# Fitting a minibinder to a METTL21A-like methyltransferase

The starting design is a 92-residue helical minibinder that lays its third helix against the target, a METTL21A-like protein N-lysine methyltransferase from rosids.

Target sequence: MGVREIQVSDSNIIINELDDLYDSTTGRVLTGSWVWNSAVVLAEWMATRCKLLDFDFKDKTVIELGAGAGLPGLMAALLGASRVVLTDIESLLPGLLQNVDANGLGDRVEVRELVWGSDKSVSQANELGEFDLILMSDVFFDQEEMPPLAQILKIIAGENSIIWAASELRPWTIECLGEFTNQGFKIDETPVQLDRPCEEDDYAILDSFSIFHLQPSDGECNF

Starting binder: MKKRLISAVESLAEHYEEDKALSDDVSEEVLDLLEEAIDRAMEKIEALSESASSEVNSSYAYLIQTIWVLTDRVFEPGDEESVKKALEILLQ

Predicted complex (target, then binder):
């Protein structure tokens, strides 16, 4: 239900949150098109890196895994990325396409299916190739999904690729991160806070967010 | 996997009670919907077959994270109506 305009740094990003697609068992399709706080945190992180000259998006290739509404990936395109690929499950692709069109980014942003652990996922990742920047927000929801997600990352991340993930710290987040370490990734965590306008000084920060920087380890041995 | 999902929804229920204890202004109607969503998630997970596919199990893990996020979002300014709508649809 409804169009949101989301201000990230100096950009205004248009997102359509869909409410007529659902899986009556779980609701995964319904809420997958919504903007979550971790996506906003990641987009703000990216804008800050650009503003501080810590990362130059111009002429970079970017992929977002589990893109949802696509906010971080759309932000990458607005910051100057030359190619952005937004990926998710098939049922979320129409909403992603709508958001790309709403922001006028169709000539540099693509939308593709990529299901972690599916029979096609490895061939799909190989067809996509390597990217300069890989984005993920709120992907740490199921420990069993981390091995297939890590497999995709090993294909699309080259030696100079940067992998940024944003997530709130929930009980299962630690188990998911542990599985990434088991899969041969080094993980560096930078705690961040979501900037909230507040008319009253009555909130402590109730939730913590982090940006995770993932790096494949050279220590893996293939026999 | 069923045991891990049960533990996760128990953690969600504890999280809800902690957030509720800090709440000043959330309507009782929305709190009731959150409680029903948590209870129904537990019922569905307890009814799961031990042979349920990884796709089905992963969908329930996603549901638990969704309800956790909705619980937190209800206490943010301007979000209560959006959370209520989401919960009503999830509970259809």
């Amino acid at each position: 239900m409804g169009v949101r305009e989301i201000q990230v740094s100096d950009s205004n990003i248009i997102i359509n949150e869909l409410d007529d697609l659902y899986d009556s068992t779980t609701g995964r399709v319904l809420t997958g098109s919504w903007v979550w706080n971790s996506a906003v945190v990641l987009a703000e992180w990216m804008a800050t890196r650009c503003k501080l000259l810590d990362f130059d998006f111009k002429d970079k290739t970017v992929i977002e895994l589990g893109a949802g509404a696509g906010l971080p990936g759309l932000m990458a395109a607005l910051l100057g990325a030359s190619r952005v690929v937004l990926t998710d499950i098939e049922s979320l692709l129409p909403g992603l396409l709508q958001n790309v069109d709403a922001n006028g980014l169709g000539d540099r942003v693509e939308v593709r299916e990529l299901v972690w652990g599916s029979d096609k996922s490895v061939s799909q990742a190989n067809e996509l190739g390597e990217f300069d920047l890989i984005l993920m927000s709120d992907v740490f929801f199921d420990q069993e999904e981390m091995p297939p997600l890590a497999q995709i990352l090993k294909i699309i991340a080259g030696e100079n690729s940067i992998i940024w993930a944003a997530s709130e710290l929930r009980p299962w987040t630690i188990e998911c991160l542990g599985e990434f370490t088991n899969q041969g990734f080094k993980i560096d965590e930078t705690p961040v806070q979501l900037d909230r306008p507040c008319e009253e000084d009555d909130y402590a920060i109730l939730d913590s967010f982090s940006i995770f920087h993932l790096q494949p380890s050279d220590g893996e041995c293939n026999f | 996997m069923k045991k891990r999902l049960i533990s996760a929804v128990e953690s969600l229920a504890e999280h809800y009670e902690e957030d509720k204890a800090l709440s000043d202004d959330v309507s009782e109607e929305v709190l009731d919907l959150l409680e029903e969503a948590i209870d129904r998630a537990m019922e569905k997970i307890e009814a799961l077959s031990e042979s349920a596919s990884s796709e089905v199990n992963s969908s329930y893990a996603y549901l638990i994270q969704t309800i956790w996020v909705l619980t937190d979002r209800v206490f943010e300014p301007g979000d209560e109506e959006s959370v209520k709508k989401a919960l009503e649809i999830l509970l259809q």

On that helix, Gln65 and Trp68 meet target Arg170 and Trp172, Ala61 and Tyr62 lean on target Phe141, and Val69 and Leu70 cover target Trp36. Helices 1 and 4 add flanking contacts. All structures and binding changes here are computed, and none has been checked by experiment.

Each candidate mutates the parent, meaning the best binder so far.

## Helix 3 and its flanks

Q: Would S58Y with Y60L bind better or worse than the parent?

A: Worse, by prediction. Binder Ser58 hydrogen-bonds to target Asp142 and Glu145, whereas tyrosine only rests against them and Phe141. Leucine at 60 gives up the contact with target Thr26. Either loss could be responsible.

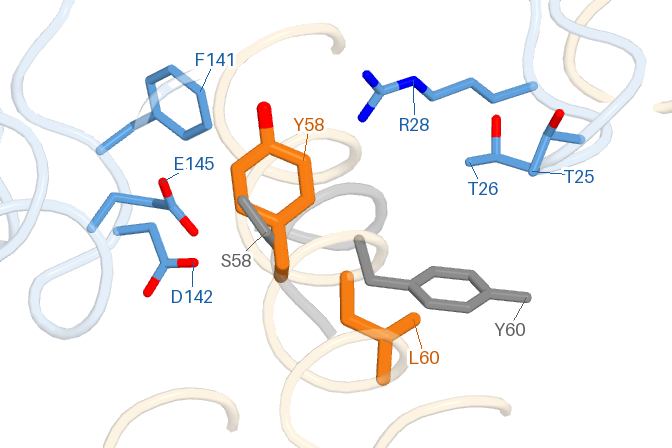
S58Y and Y60L near target Thr26, Asp142 and Glu145, with old side chains gray, new ones orange and target residues blue. Throughout, dashed lines are the polar contacts of just the one model drawn; the text counts only contacts that most of the models share.

Q: Does A86V make the binder less sticky?

A: Yes, it is predicted to be less sticky. On helix 4, valine keeps alanine's contact with target Trp34 and adds target Thr31. A branched side chain may fit awkwardly here, though the contacts alone don't explain the drop.

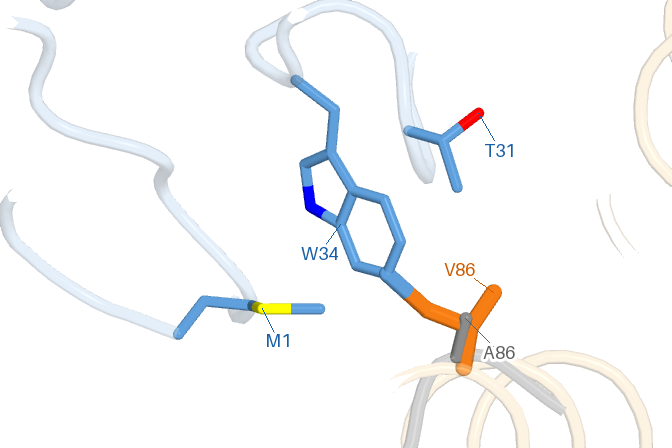
A86V beside target Thr31 and Trp34.

Q: Should I prioritize Q65H?

A: No, predicted binding falls. Binder Gln65 hydrogen-bonds to target Arg170, Trp172 and the backbone of Asp138. Histidine bonds to Asp138 and still touches target Phe141, but loses Arg170 and Trp172. In this parent, the rigid ring seems a poor substitute for the flexible amide.

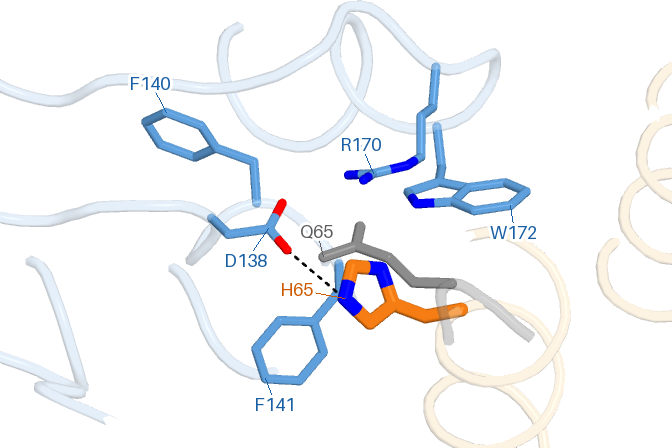
Q65H among target Asp138, Phe141, Arg170 and Trp172.

Q: Which way does binding move with I64K and F75I?

A: Sharply downward in the prediction, with no reliable placement on the target. Binder Ile64 lies against target Trp172 in the parent, while binder Phe75 has no lasting contact. Putting a charge on that hydrophobic patch is a plausible cause, but the mutations are not tested separately.

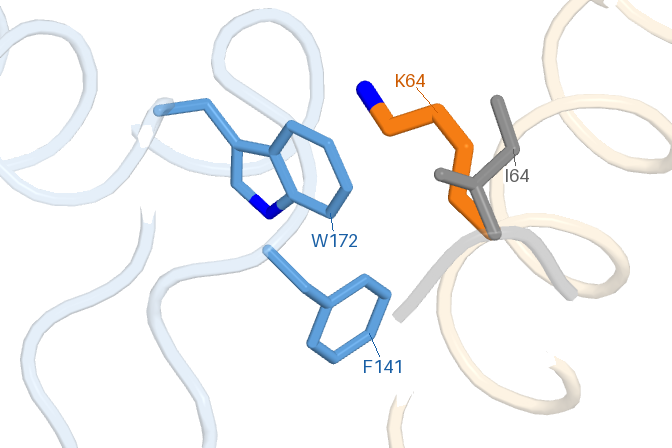
I64K near target Phe141 and Trp172.

Q: Would S59N with Q65H bind better or worse?

A: Far worse, as modelled. Binder Ser59 only grazes target Thr26 and Arg28, and asparagine settles against Thr26. Binder His65 retains target Phe141 but none of glutamine's hydrogen bonds. The drop exceeds that of Q65H alone, suggesting that asparagine adds a cost.

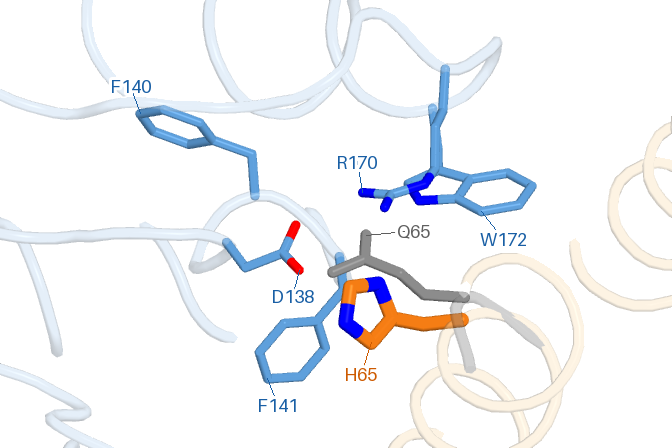
Q65H with target Asp138, Phe141 and Arg170.

Q: Do L63M and T66W make the binder less sticky?

A: Yes, much less, by prediction. Position 63 stays out of steady contact. Binder Thr66 touches target Thr31, and tryptophan adds a hydrogen bond there while spreading onto target Trp34 and Trp36. Binder Leu70 loses Trp36, so the large ring may be displacing useful packing.

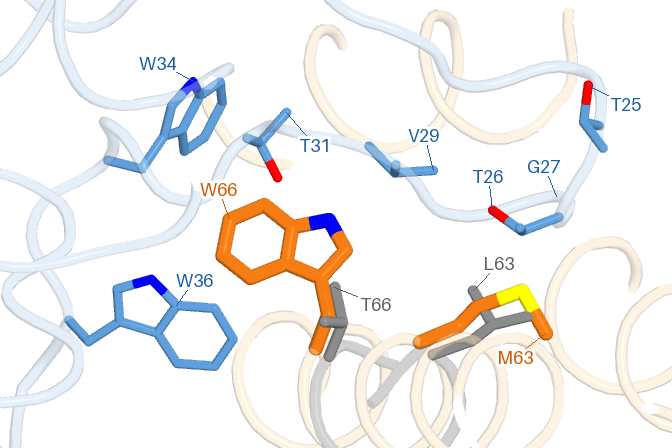
T66W and L63M near target Thr31, Trp34 and Trp36.

Q: Is A61I worth prioritizing?

A: No, expected binding falls. Alanine fits against target Phe141 and Asp142, while isoleucine keeps only Asp142. The binder shifts, and its Ser58 and Gln65 lose hydrogen bonds to target Glu145 and Asp138, respectively. There seems to be little spare room here.

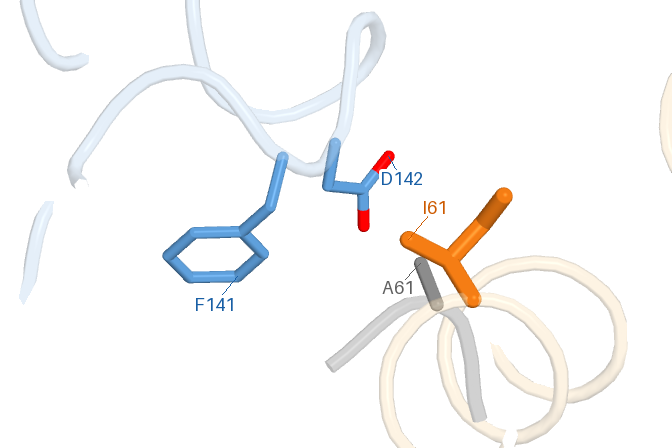
A61I beside target Phe141 and Asp142.

## Around target Trp34 and Trp36

Q: In which direction do V69R and R73E take binding?

A: Predicted binding drops steeply, and no trustworthy pose emerges. In the parent, Val69 touches target Trp36, and Arg73 bonds to the backbone of target Val35 despite the like charge of target Arg4 nearby. This candidate cannot tell us which mutation matters.

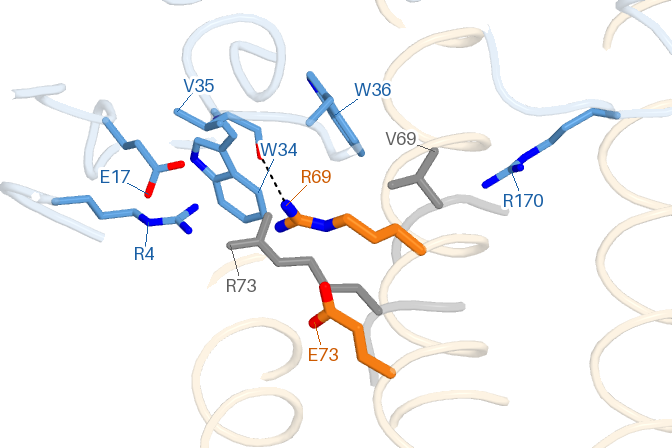
V69R and R73E near target Arg4, Glu17, Val35 and Trp36.

Q: Would T66H with K85N bind better or worse?

A: Far worse, computationally. Binder Thr66 sits against target Thr31, and binder Lys85 brushes target Met1 and Asp19. The candidate's placement is too uncertain to read new contacts. As with T66W, a ring at 66 may be too bulky, though neither mutation appears alone.

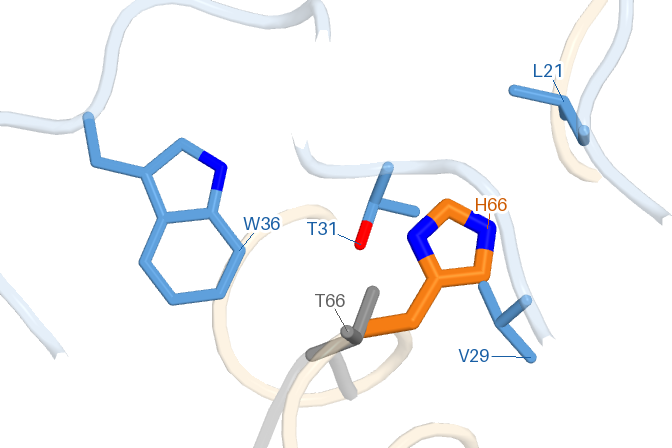
T66H near target Val29, Thr31 and Trp36.

Q: Is the binder less sticky with L90A?

A: Yes, its modelled grip weakens. Binder Leu90 has no persistent target partner, and alanine only skims target Val29. Elsewhere, binder Ala61 and Gln65 lose packing against target Phe141 and Trp172, respectively, so leucine may support the interface indirectly from helix 4.

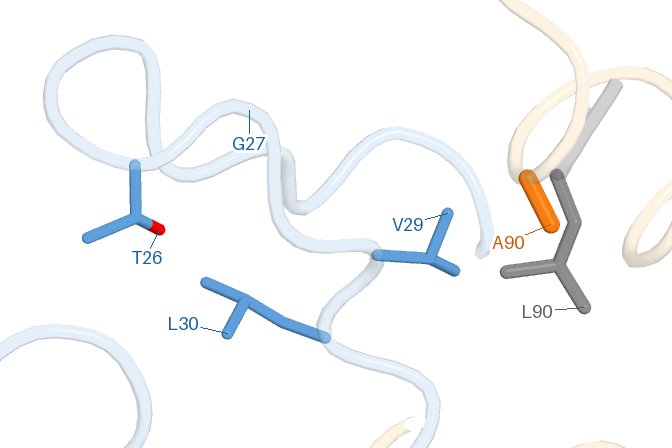
L90A near target Val29 and Leu30.

Q: Should E76P be a priority?

A: No, binding is predicted to fall. Binder Glu76, in a loop, hydrogen-bonds to target Asn37. Proline loses that bond and also restricts the backbone, and either effect could contribute.

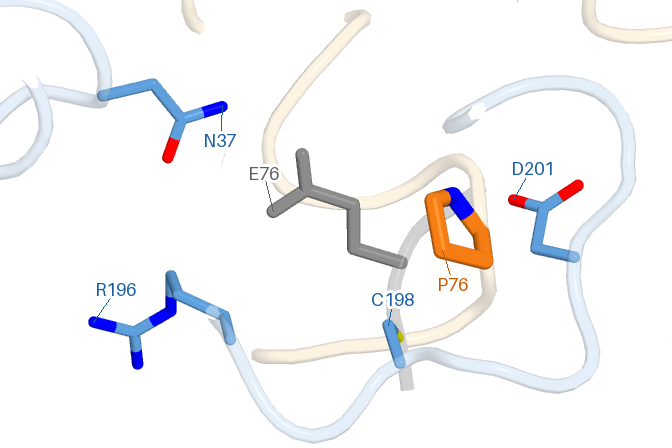
E76P near target Asn37.

Q: Which way does binding go with L63I and A86L?

A: Far downward, by prediction, with no dependable bound arrangement. In the parent, Leu63 makes no steady contact and Ala86 meets target Trp34. Together with A86V, this hints that 86 should stay small, although L63I may share the cost.

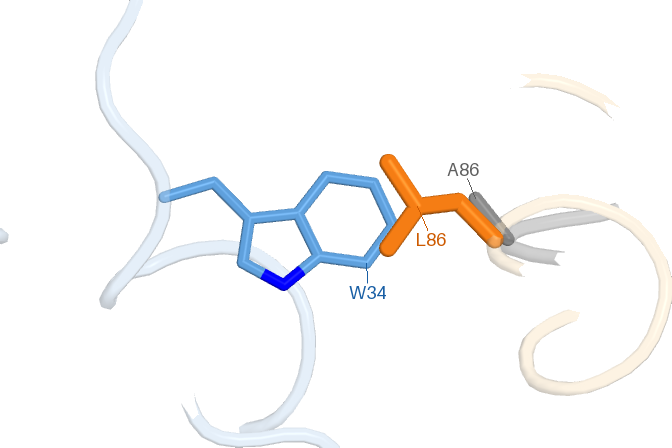
A86L beside target Trp34, with the candidate laid onto the parent's pose.

## Facing target Asp138 and Phe141

Q: Would Q65N with D72T bind better or worse?

A: Worse, as computed. The shorter asparagine keeps the hydrogen bonds to target Arg170 and Trp172 but misses the backbone of target Asp138. Threonine at 72 removes a negative charge near target Glu168 and Asp207, along with the packing on Asp207. Any relief from repulsion apparently fails to cover the losses.

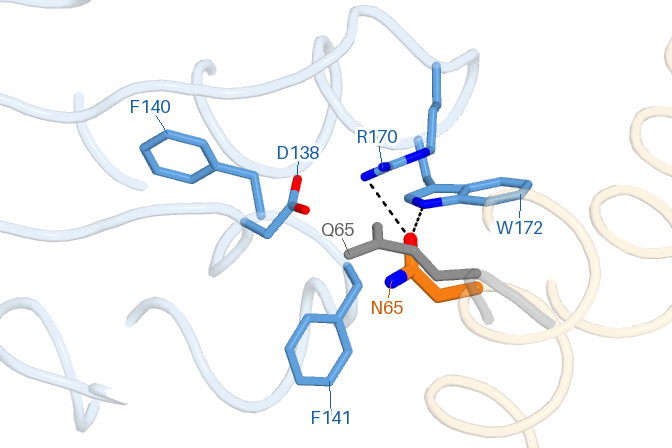
Q65N among target Asp138, Arg170 and Trp172.

Q: Does V69A leave the binder less sticky?

A: Yes, predicted binding weakens. Alanine still touches target Trp36, but the binder shifts, with its Ser58 leaving target Glu145 and its Ala61 leaving target Phe141. The smaller side chain probably fills this spot less well.

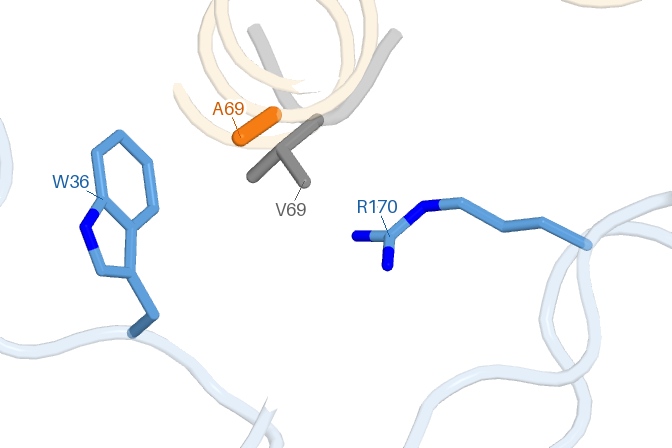
V69A near target Trp36 and Arg170.

Q: Should I prioritize Y62R with L90V?

A: No, modelled binding falls a long way. Binder Tyr62 lies against target Arg28 and Phe141. Arginine keeps Phe141 and forms a salt bridge with target Glu145, but brings positive charge close to Arg28, and the pose moves. Binder Val90 merely grazes target Val29. Both the repulsion and the loss of Leu90 may count.

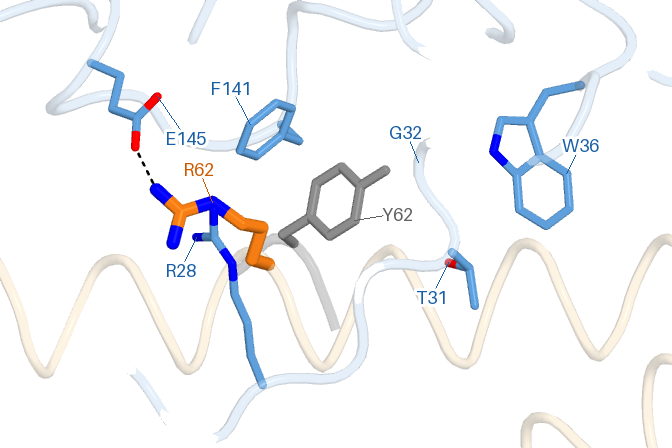
Y62R near target Arg28, Phe141 and Glu145.

Q: Which way does binding move with V69R alone?

A: Upward: predicted binding improves, and this candidate becomes the parent. Arginine keeps valine's contact with target Trp36 and reaches target Asp138 to form a salt bridge. That appears to outweigh the nearby positive charge of target Arg170 and the contacts lost at binder Ser58 and Ala61. Binder Arg4 also gains a salt bridge with target Glu175. The earlier V69R and R73E result now points to R73E, at least in that pairing.

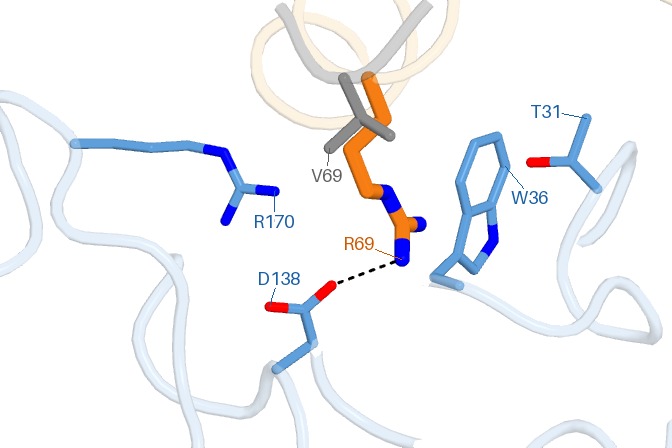
V69R among target Trp36, Asp138 and Arg170.

## The centre and the charged rim

Q: Would S59D with Q65H bind better or worse than this parent?

A: Better, by prediction, and both mutations join V69R in the parent. Position 59 trades serine's contact with target Thr26 for a salt bridge with target Arg28. Binder His65 keeps target Phe141 but loses glutamine's hydrogen bonds, and binder Arg4 loses its salt bridge.

Aspartate is the likelier source of the gain, since it supplies a charge that asparagine lacks and Q65H alone fares worse in the starting design. Still, S59D is never isolated, and binder Arg69 may change what position 65 needs.

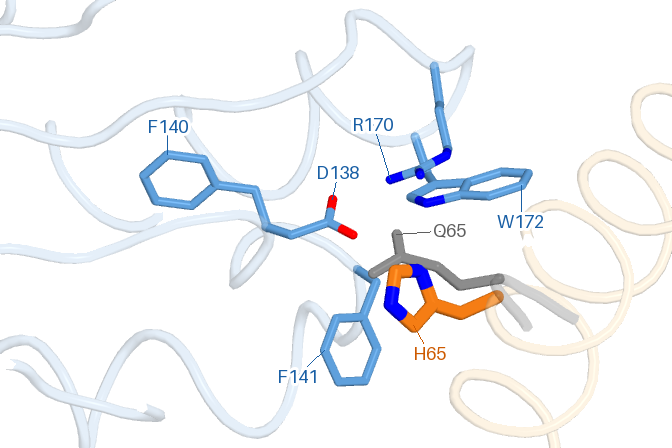
Q65H near target Asp138, Phe141 and Trp172.

Q: Do A8Y and S82R make the binder less sticky?

A: Yes, it is expected to be less sticky, so the parent stays. On helix 1, Tyr8 keeps alanine's contact with target Trp172 and adds target Pro171 and a hydrogen bond to target Glu175. On helix 4, Arg82 keeps serine's contact with target Trp34, leaves target Met1 and forms salt bridges with target Glu17 and Asp19. It also approaches the positive target Arg4, which may be costly, but the contacts don't clearly explain the decline.

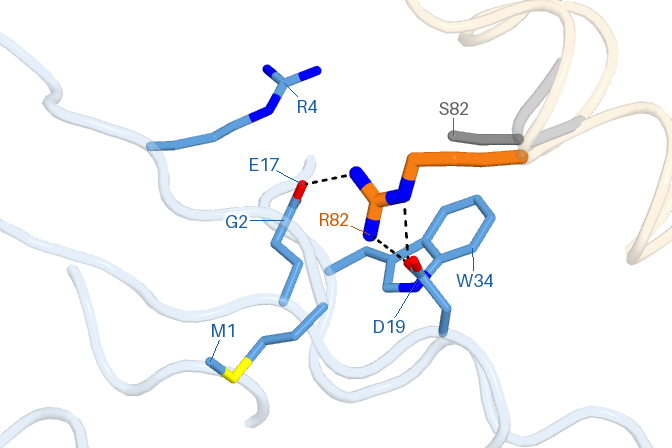
S82R near target Arg4, Glu17, Asp19 and Trp34.

## The whole interface

The best design carries S59D, Q65H and V69R. It is predicted to bind far better than the start, with a confidently modelled interface.

Final binder: MKKRLISAVESLAEHYEEDKALSDDVSEEVLDLLEEAIDRAMEKIEALSESASSEVNSDYAYLIHTIWRLTDRVFEPGDEESVKKALEILLQ

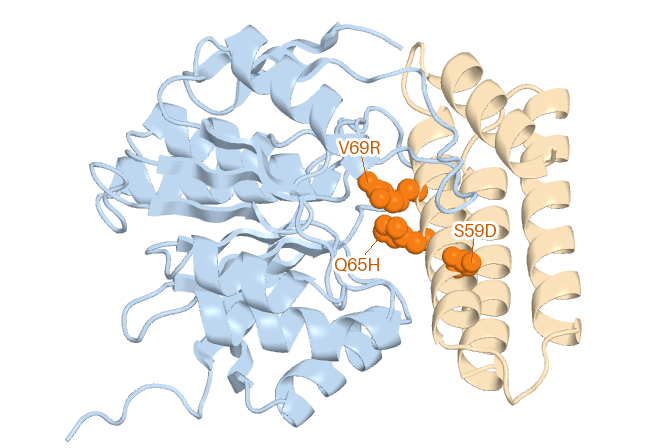
The final complex, with the target pale blue, the binder pale orange and the side chains that differ from the start as orange spheres.

The predictions favor a binder whose third helix carries the interface with aromatic and hydrophobic side chains: Tyr62 on target Arg28 and Phe141, Ile64 and Trp68 on target Trp172, and Leu70 on target Trp34. They also favor complementary charges, with arginine at 69 reaching target Asp138 and, less certainly, aspartate at 59 facing target Arg28. Binder Arg73, which ends up paired with target Glu17, looks worth keeping. Position 65 depends on context: glutamine is preferred in the starting design, while histidine is accommodated alongside Asp59 and Arg69.

On the binder, the predictions favor keeping alanine at 61 and 86, glutamate at 76 and leucine at 90, and they disfavor shrinking 69. Paired mutations give more tentative warnings against rings at 66, positive charge at 62 or 64, and negative charge at 73. Adding contacts with a larger side chain is not enough by itself to improve predicted binding.